# A minibinder on the sheet and loops of 5-hydroxyisourate hydrolase

The surface this binder covers on Thermothelomyces 5-hydroxyisourate hydrolase runs across several strands, their adjoining loops and the C-terminal tail. It mixes leucines, prolines and a tyrosine with histidines and arginines. The binder is a 70-residue miniprotein that faces it with a four-stranded sheet. All structures and changes in binding here come from prediction, with nothing measured.

Target sequence: MTGPAEAKDRITCHVLDTTLGRPARNVRVKLELISTEVAPTTPPPHRVFESQTDDDGRVRAWLPYSSATSSGEVPVCTLEDVLGGIRGPSRWTLRFDSAAYFGGTDKTFYPEVDVTFTVREGERYHVPLLLAPYGYSTYRGS

Starting binder: NNPDWSLTIYEKDGFKVKIARFKDEDDIIYVITVTSLKTGRSLTYILVTSEEATEEELQKIVEKLKDKLR

In silico complex, binder last:
């Protein structure tokens, strides 16, 4: 059950299976900080986040890669915390595990789809991925 | 309720037409693929709108893609 439209991270994505004409469920996705334009005084505590698309094909929130959900109770640094520690533009990559979604690396020309974009302070980003075994498209959504 | 996604497939005049429609937030996305049955070549057009496209608007796009494949 969906609640109000709050409680989601500043970077979201939506995977749509254009062959079947429906959302792509259970797509594993990683979000990686590639670089920052302004050198940070303190290294970011996490550079990689992970999630998986829900039944609507959406990722709304991220967990640090190697989060407490896999190894027990440890302090968790959120995507919002990492973004808050970055001054100026930063470059990020979304990595979609399309091979697993299609059932093997031999089922798609694109076993992984990587989308790199610039994140500016205080802005939200929504990234739709229109995914098929032999083609994909993306754009900056709303 | 109205579906948030749908798929239409048909063949006409030597072409296969596929139109996938998705609602994504305030956007409506149409992924239109036309394939020549003679050559197997395809072209895809992506239309992102704030309102539903009419059948006439979609058909105009389909015809343009057919022309490019001829």
């Amino acid at each position: 059950m969906t609640g109000p439209a709050e409680a989601k991270d500043r970077i979201t994505c939506h995977v749509l299976d254009t062959t079947l004409g429906r959302p792509a469920r259970n797509v594993r996705v990683k979000l990686e900080l590639i670089s920052t334009e302004v050198a940070p005084t303190t290294p970011p505590p996490h550079r990689v986040f992970e999630s998986q698309t829900d039944d609507d094909g959406r990722v709304r929130a991220w967990l640090p890669y190697s989060s407490a959900t896999s190894s027990g109770e440890v302090p968790v640094c959120t995507l919002e915390d990492v973004l808050g520690g970055i001054r100026g533009p930063s470059r990020w990559t979304l990595r979609f595990d399309s091979a697993a979604y299609f059932g093997g690396t031999d089922k798609t020309f694109y076993p992984e789809v990587d989308v790199t974009f610039t994140v500016r302070e205080g802005e939200r980003y929504h990234v739709p991925l229109l995914l098929a075994p032999y083609g994909y498209s993306t754009y900056r959504g709303s | 309720n109205n579906p948030d996604w749908s798929l239409t497939i048909y063949e006409k005049d030597g072409f296969k037409v596929k139109i996938a429609r998705f609602k994504d937030e305030d956007d409506i996305i149409y992924v239109i693929t036309v394939t020549s049955l003679k050559t197997g070549r395809s072209l895809t057009y992506i239309l992102v709108t704030s309102e539903e496209a009419t059948e006439e608007e979609l058909q105009k796009i389909v015809e343009k893609l057919k022309d490019k494949l001829r």

Each variant is compared with the parent, meaning the best design so far. Target residues are labelled as such, and all others belong to the binder.

## The fourth strand and the tail

With isoleucine in place of Val48 and valine in place of Leu65, the predicted grip is tighter than before. Ile48, on the fourth strand, rests against target Tyr139 as valine did, and its extra carbon may cover the ring better. Helix position 65 has no lasting target contact either way. Trp5 also gains a hydrogen bond to the backbone of target Gly21. Neither mutation can be credited alone, and both go into the new parent.

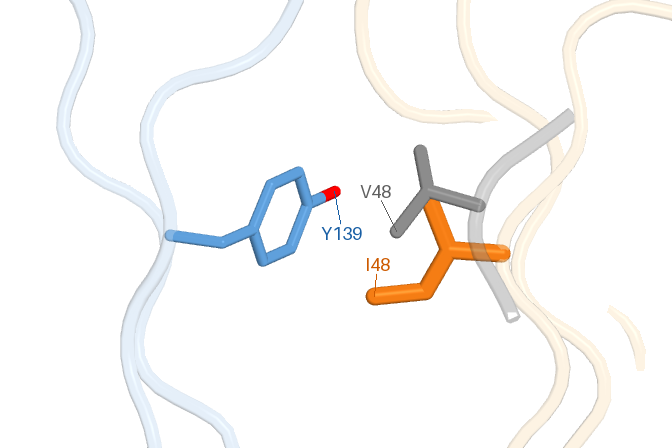
Isoleucine in place of Val48 beside target Tyr139, with the old side chain gray, the new one orange and the target blue. Each close-up shows one of several predicted models, with close polar atoms joined by dashes; the text counts only contacts that most of the models share.

For serine in place of Asp26, the model reports essentially unaltered binding. Loop residue Asp26 only grazes target Ser142, whereas serine hydrogen-bonds to it. A bond at the chain's end may gain little over bonding to water. The parent stays.

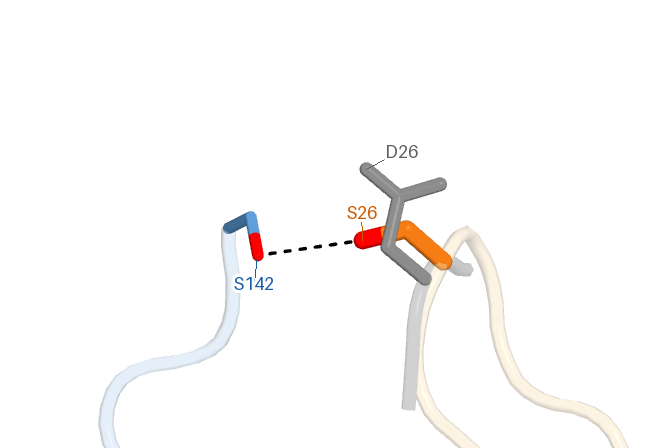
Serine in place of Asp26, with target Ser142.

## The N-terminus and the polar patch

Glutamine in place of Trp5 is predicted to bind neither more nor less strongly than the parent. On the first strand, tryptophan lies against target Arg22 and Pro23 and bonds to the Gly21 backbone. Glutamine loses that bond but touches target Gly21 and Pro23. Nearby polar links go, while new packing by Leu7 and Phe22 may compensate. Trp5 is kept.

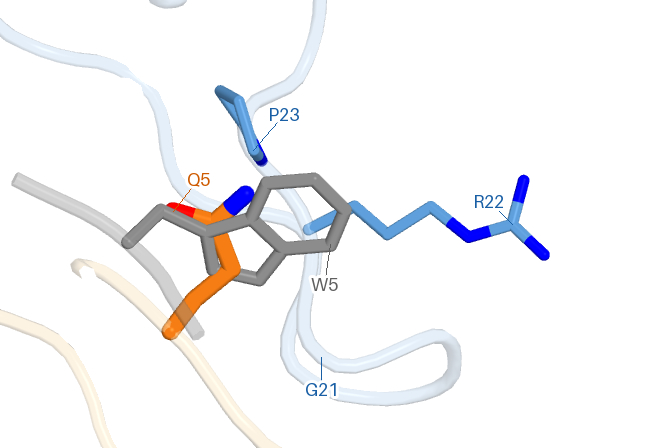
Glutamine in place of Trp5, with target Gly21, Arg22 and Pro23.

Glutamate in place of Asp24 performs on par with the parent in the prediction. This second-strand acid keeps its hydrogen bonds to target His14 and His126, but loses the bond to target Tyr139 and the salt bridge to target Arg58. Either carboxylate apparently suits the histidines, and Asp24 remains.

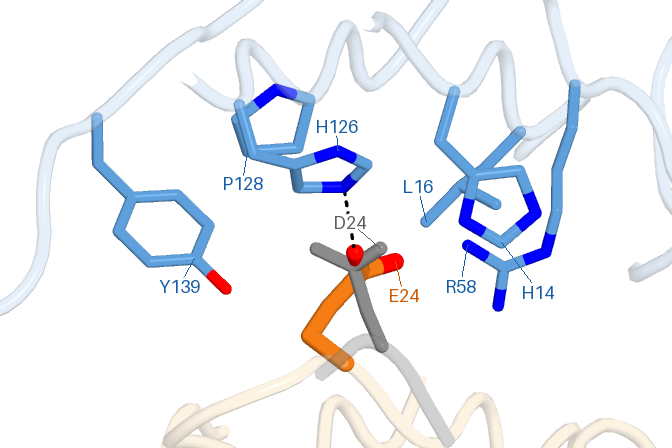
Glutamate in place of Asp24, with target His14, Arg58, His126 and Tyr139.

With leucine in place of Asp4, the modelled grip is far looser. This loop position trades a salt bridge with target Arg58 for nonpolar contact with target Asp56, and hydrogen bonds from Asn2, Trp5 and Asp24 disappear. A greasy side chain is plausibly a poor neighbour for these charges, so Asp4 stays.

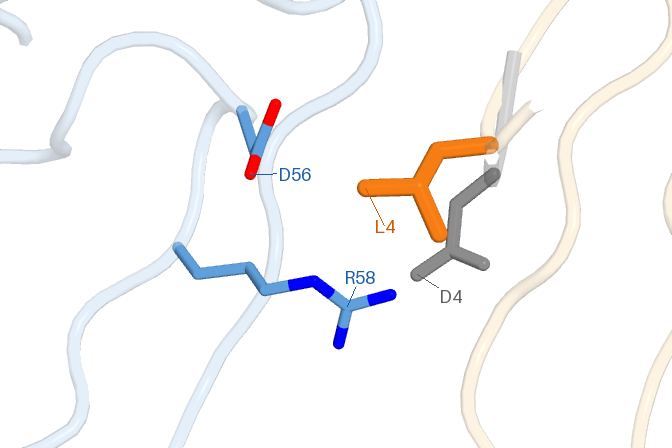
Leucine in place of Asp4, with target Asp56 and Arg58.

## Across the sheet

The model reports impaired binding for leucine in place of Ile46. Both isomers meet target Leu130 from the fourth strand. Asn2, Asp4 and Trp5 lose polar links, while Leu7 and Phe22 gain packing. The contacts give no clear cause, though isoleucine's beta branch generally suits strands better. Ile46 is retained.

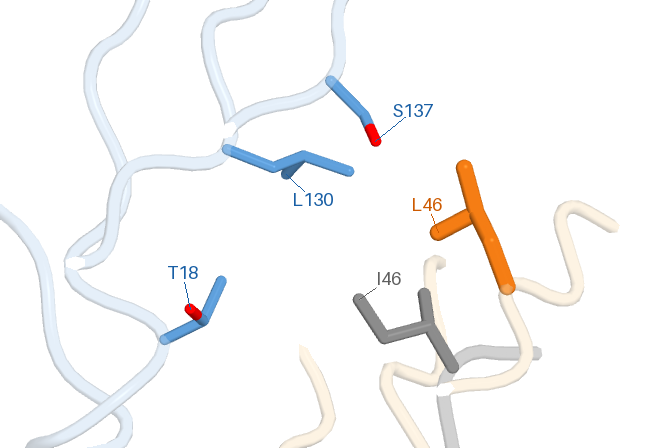
Leucine in place of Ile46, with target Thr18, Leu130 and Ser137.

Serine in place of Asn2, together with valine in place of Phe22, makes a weaker predicted binder than the parent. Near the N-terminus, the hydrogen bond from Asn2 to target Asp56 is lost. On the second strand, phenylalanine spans target Leu16, Gly21, Arg22 and Pro23, while little valine reaches only Leu16. Either loss could matter, and both mutations are dropped.

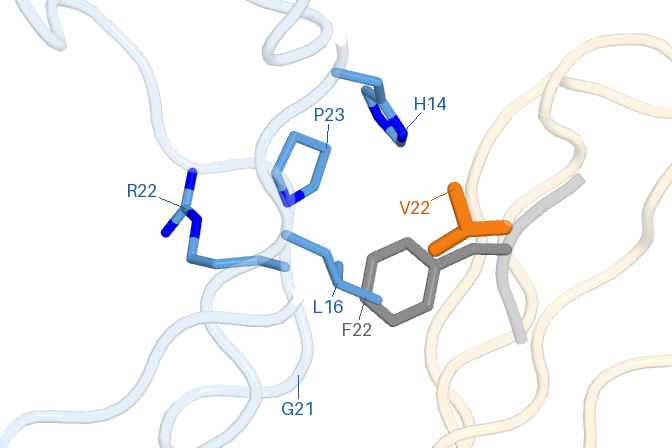
Valine in place of Phe22, with target Leu16, Gly21, Arg22 and Pro23.

Leucine in place of Lys18 performs about as well as the parent in the model. The second-strand lysine hydrogen-bonds to the backbone of target Thr19, whereas leucine merely brushes target Thr19, Leu20 and Gly21. That bond looks dispensable here, but the parent keeps its lysine.

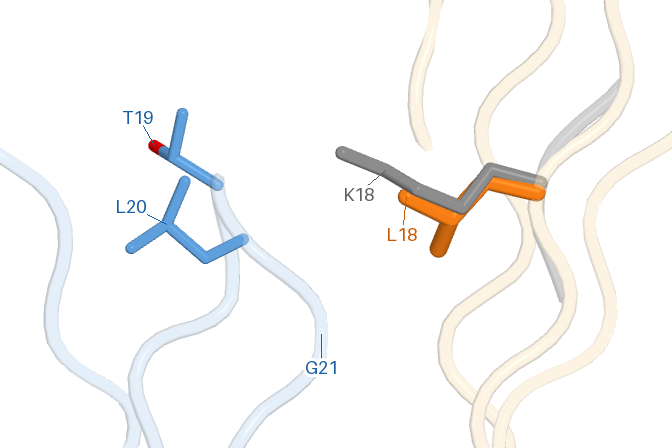
Leucine in place of Lys18, with target Thr19, Leu20 and Gly21.

With histidine in place of Asn2 and tryptophan in place of Ile29, the predicted grip is much looser. Histidine preserves the bond to target Asp56. On the third strand, tryptophan keeps isoleucine's contacts with target Leu130 and Tyr139 and adds target Pro128, but Trp5 and Asp24 lose hydrogen bonds. The bulky ring may displace its neighbours, though its effect isn't isolated. Neither mutation is kept.

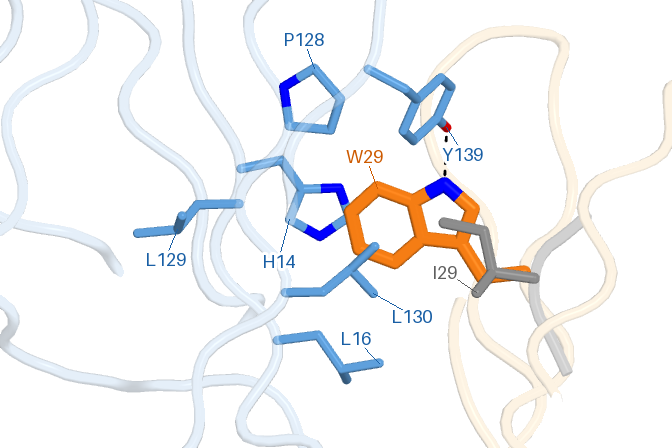
Tryptophan in place of Ile29, with target Pro128, Leu130 and Tyr139.

For valine in place of Ile29, the model reports impaired binding. Valine still meets target Tyr139 but exchanges target Leu130 for Leu16. Being a carbon shorter, it probably fills this hydrophobic spot less well, and isoleucine stays.

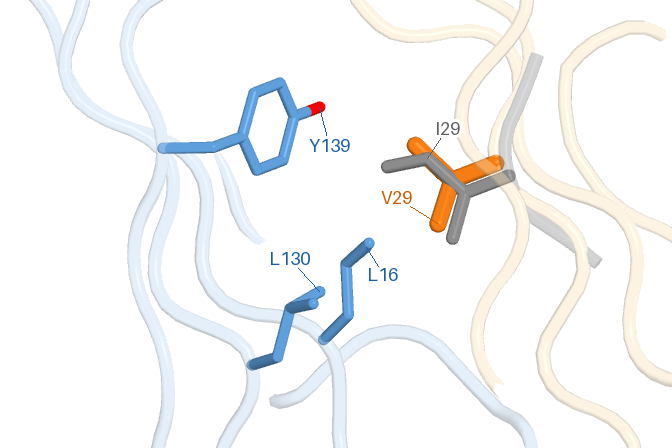
Valine in place of Ile29, with target Leu16, Leu130 and Tyr139.

## The first strand

Glycine in place of Ser6 makes a stronger predicted binder than the parent. Serine has no lasting target contact, and glycine only skims target Gly21. However, Leu7 now settles against target Leu20 and Gly21, and Phe22 against target Thr18, while Asn2, Asp4 and Trp5 lose polar links. Removing the side chain may let the strand sit more snugly, although the Leu46 variant makes a similar trade and fares worse. Gly6 joins the parent.

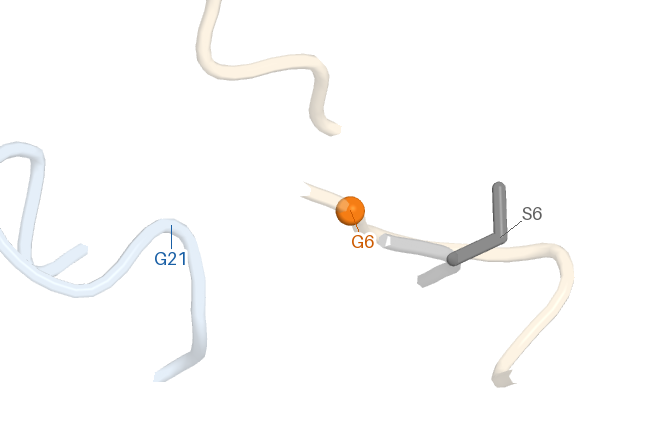
Glycine in place of Ser6, with target Gly21.

Tyrosine in place of Gly6 performs far worse than this new parent in the prediction. The ring finds no lasting partner, the packing just gained by Leu7 and Phe22 vanishes, and Asp4 regains its salt bridge but nears the like charge of target Asp56. This fits the idea that the strand seats best without a side chain here, so glycine stays.

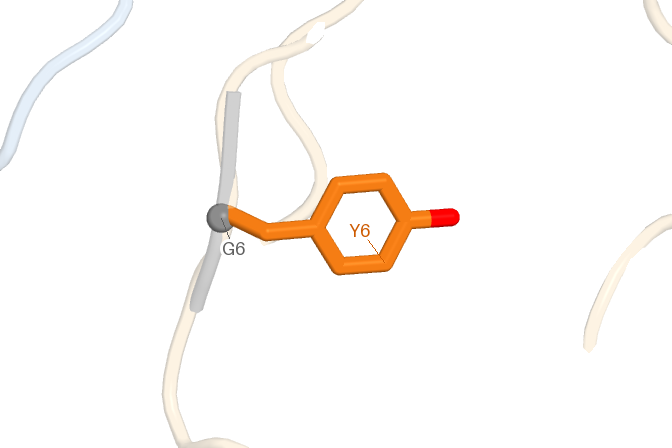
Tyrosine in place of Gly6, with the old binder overlaid on the new pose and no target residue near enough to draw.

With methionine in place of Trp5, the computed grip is far looser. Methionine keeps the contacts with target Arg22 and Pro23 and adds target Leu16, while Asp24 loses touch with target Pro128. That hardly explains so large a drop. Glutamine was tolerated in the earlier parent, so a ring cannot be called essential, but Trp5 is retained.

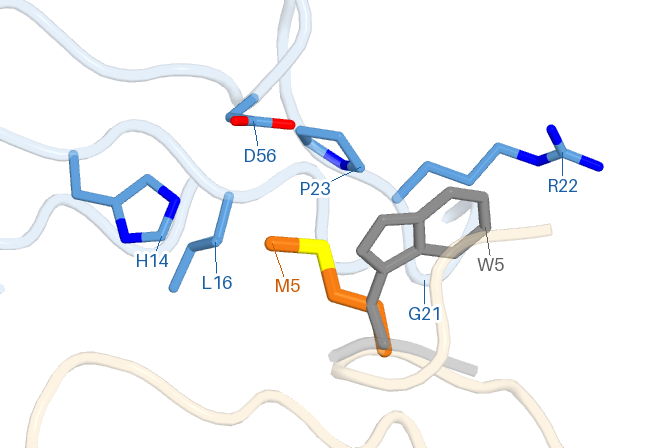
Methionine in place of Trp5, with target Leu16, Arg22 and Pro23.

## The second strand and its neighbours

The model reports severely impaired binding for serine in place of Lys18 plus isoleucine in place of Phe22. Serine gives up lysine's light touch on target Thr18 and Thr19. Isoleucine holds target Leu16 and Gly21 but loses target Thr18 and Arg22. The missing flat ring is a likely cause, though serine may contribute. The parent stands.

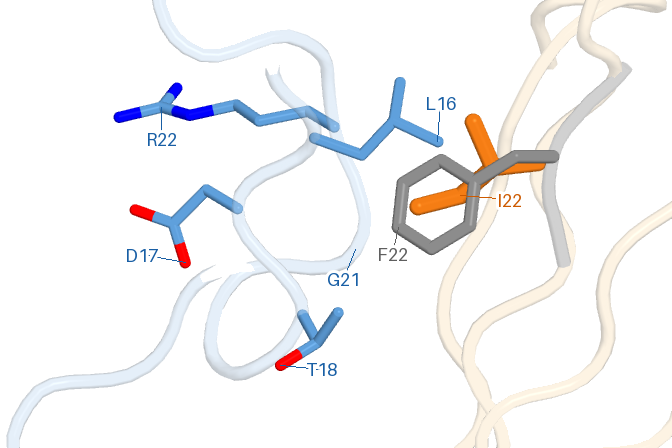
Isoleucine in place of Phe22, with target Leu16, Thr18, Gly21 and Arg22.

Leucine in place of Lys18, combined with histidine in place of Lys23, makes a much weaker predicted binder than the parent. Leucine again skims the target around Leu20. Lys23 only grazes target His14 and Arg58, whereas His23 bonds to that arginine through its backbone. Leu7, Phe22 and Asp24 each lose a packing contact, though others form. Since Leu18 alone was harmless in the earlier parent, suspicion falls on His23 or the combination. Both are discarded.

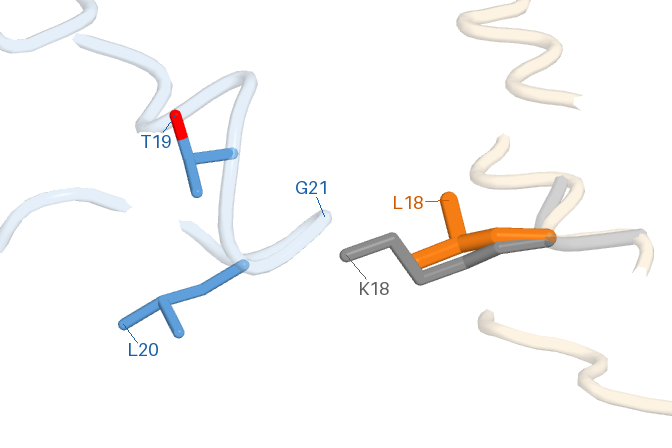
Leucine in place of Lys18, with target Thr19, Leu20 and Gly21 and the old binder overlaid on the new pose.

Tyrosine in place of Phe22 with arginine in place of Lys23 performs far below the parent in the model. Tyrosine gains a hydrogen bond to the backbone of target Asp17 but leaves target Thr18. Arg23 makes a backbone bond to target Arg58, while Leu7 slips off target Leu20 and Asp24 off target Pro128. The new bonds apparently fail to repay the lost packing. Blame can't be divided, and neither mutation is kept.

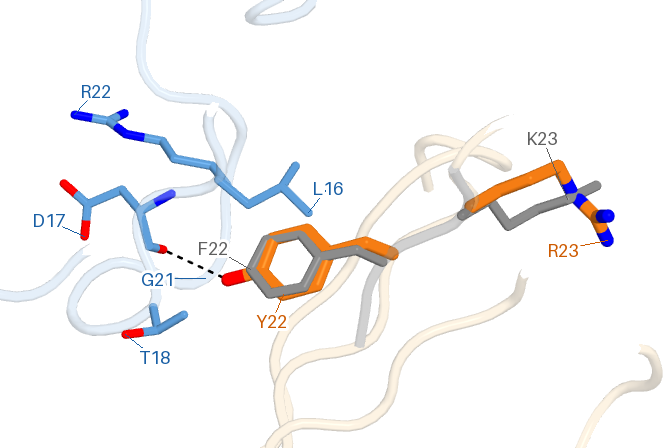
Tyrosine in place of Phe22 and arginine in place of Lys23, with target Leu16, Asp17, Thr18, Gly21 and Arg22.

With leucine in place of Asp26 and alanine in place of Val31, the predicted grip is no tighter or looser. Position 26 still just grazes target Ser142. Third-strand alanine touches target Thr18 as valine did, and Ala20 now joins it, perhaps offsetting the smaller side chain. The parent is unchanged.

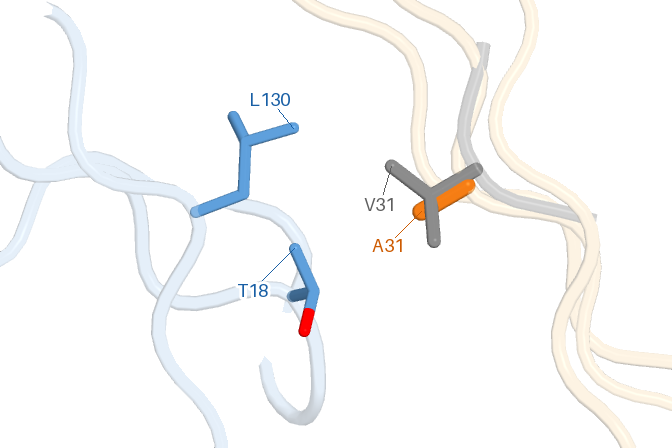
Alanine in place of Val31, with target Thr18 and Leu130.

For tryptophan in place of Phe22, the model reports greatly impaired binding. The larger ring keeps target Leu16 and Thr18 but loses target Gly21 and Arg22, and Leu7 leaves target Leu20. This isolated mutation suggests that shape matters here beyond being aromatic. Phe22 stays.

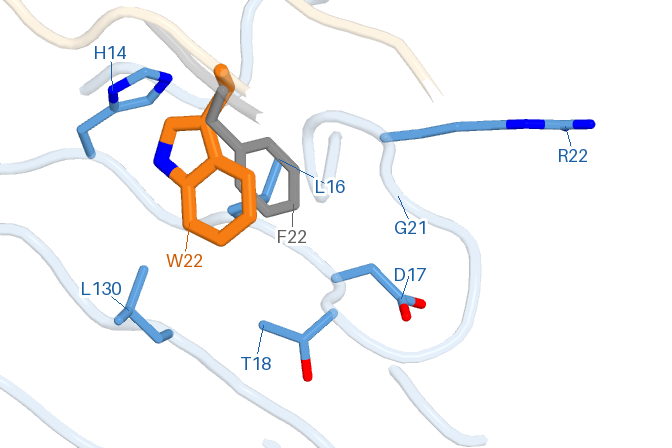
Tryptophan in place of Phe22, with target Leu16, Thr18, Gly21 and Arg22.

Arginine in place of Lys18 with lysine in place of Ile46 makes a weaker predicted binder than the parent. Arginine turns a light touch into a hydrogen bond with the backbone of target Thr19, while Leu7 loses target Gly21. Lys46 still meets target Leu130, but brings a charge to a hydrophobic contact. That is a plausible cost, though not isolated, and both mutations are dropped.

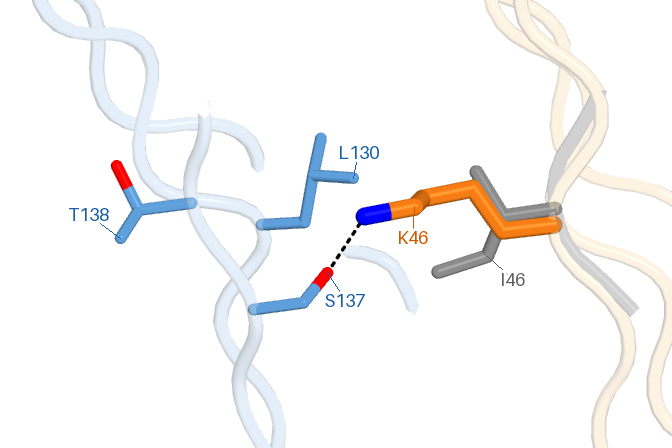
Lysine in place of Ile46, with target Leu130, Ser137 and Thr138.

## What this surface asks of a binder

The best design overall carries Gly6, Ile48 and Val65. Its modelled interface is confident, and it is predicted to bind far better than the starting design.

Final binder: NNPDWGLTIYEKDGFKVKIARFKDEDDIIYVITVTSLKTGRSLTYILITSEEATEEELQKIVEKVKDKLR

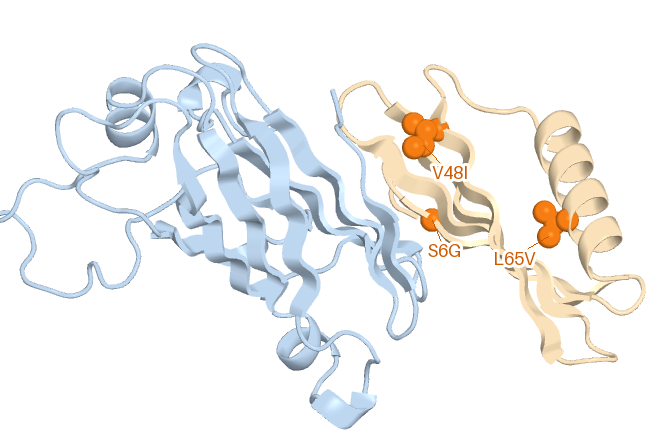
The final complex, with the target pale blue, the binder pale orange and side chains that differ from the start as orange spheres.

The predictions favor phenylalanine at 22, spread over target Leu16, Thr18, Gly21 and Arg22. Beside it they favor glycine at 6, with Trp5 against target Arg22 and Pro23 and Leu7 against target Leu20 and Gly21. The patch formed by target Leu130 and Tyr139 suits mid-sized, beta-branched hydrophobes: isoleucine at 29 and 46, and probably at 48.

The polar patch is served by an acid at 24, bonded to target His14 and His126, with Asp24 and Glu25 pairing with target Arg58. Positions 18, 26 and 31 tolerate some change.

The predictions argue against bulk at 6, leucine at 4, methionine at 5, and replacing Phe22, Ile29 or Ile46. Changes to Lys23 also deserve caution, though they appear only alongside other mutations. Extra hydrogen bonds alone bring no dependable predicted gain, so preserve the close packing first.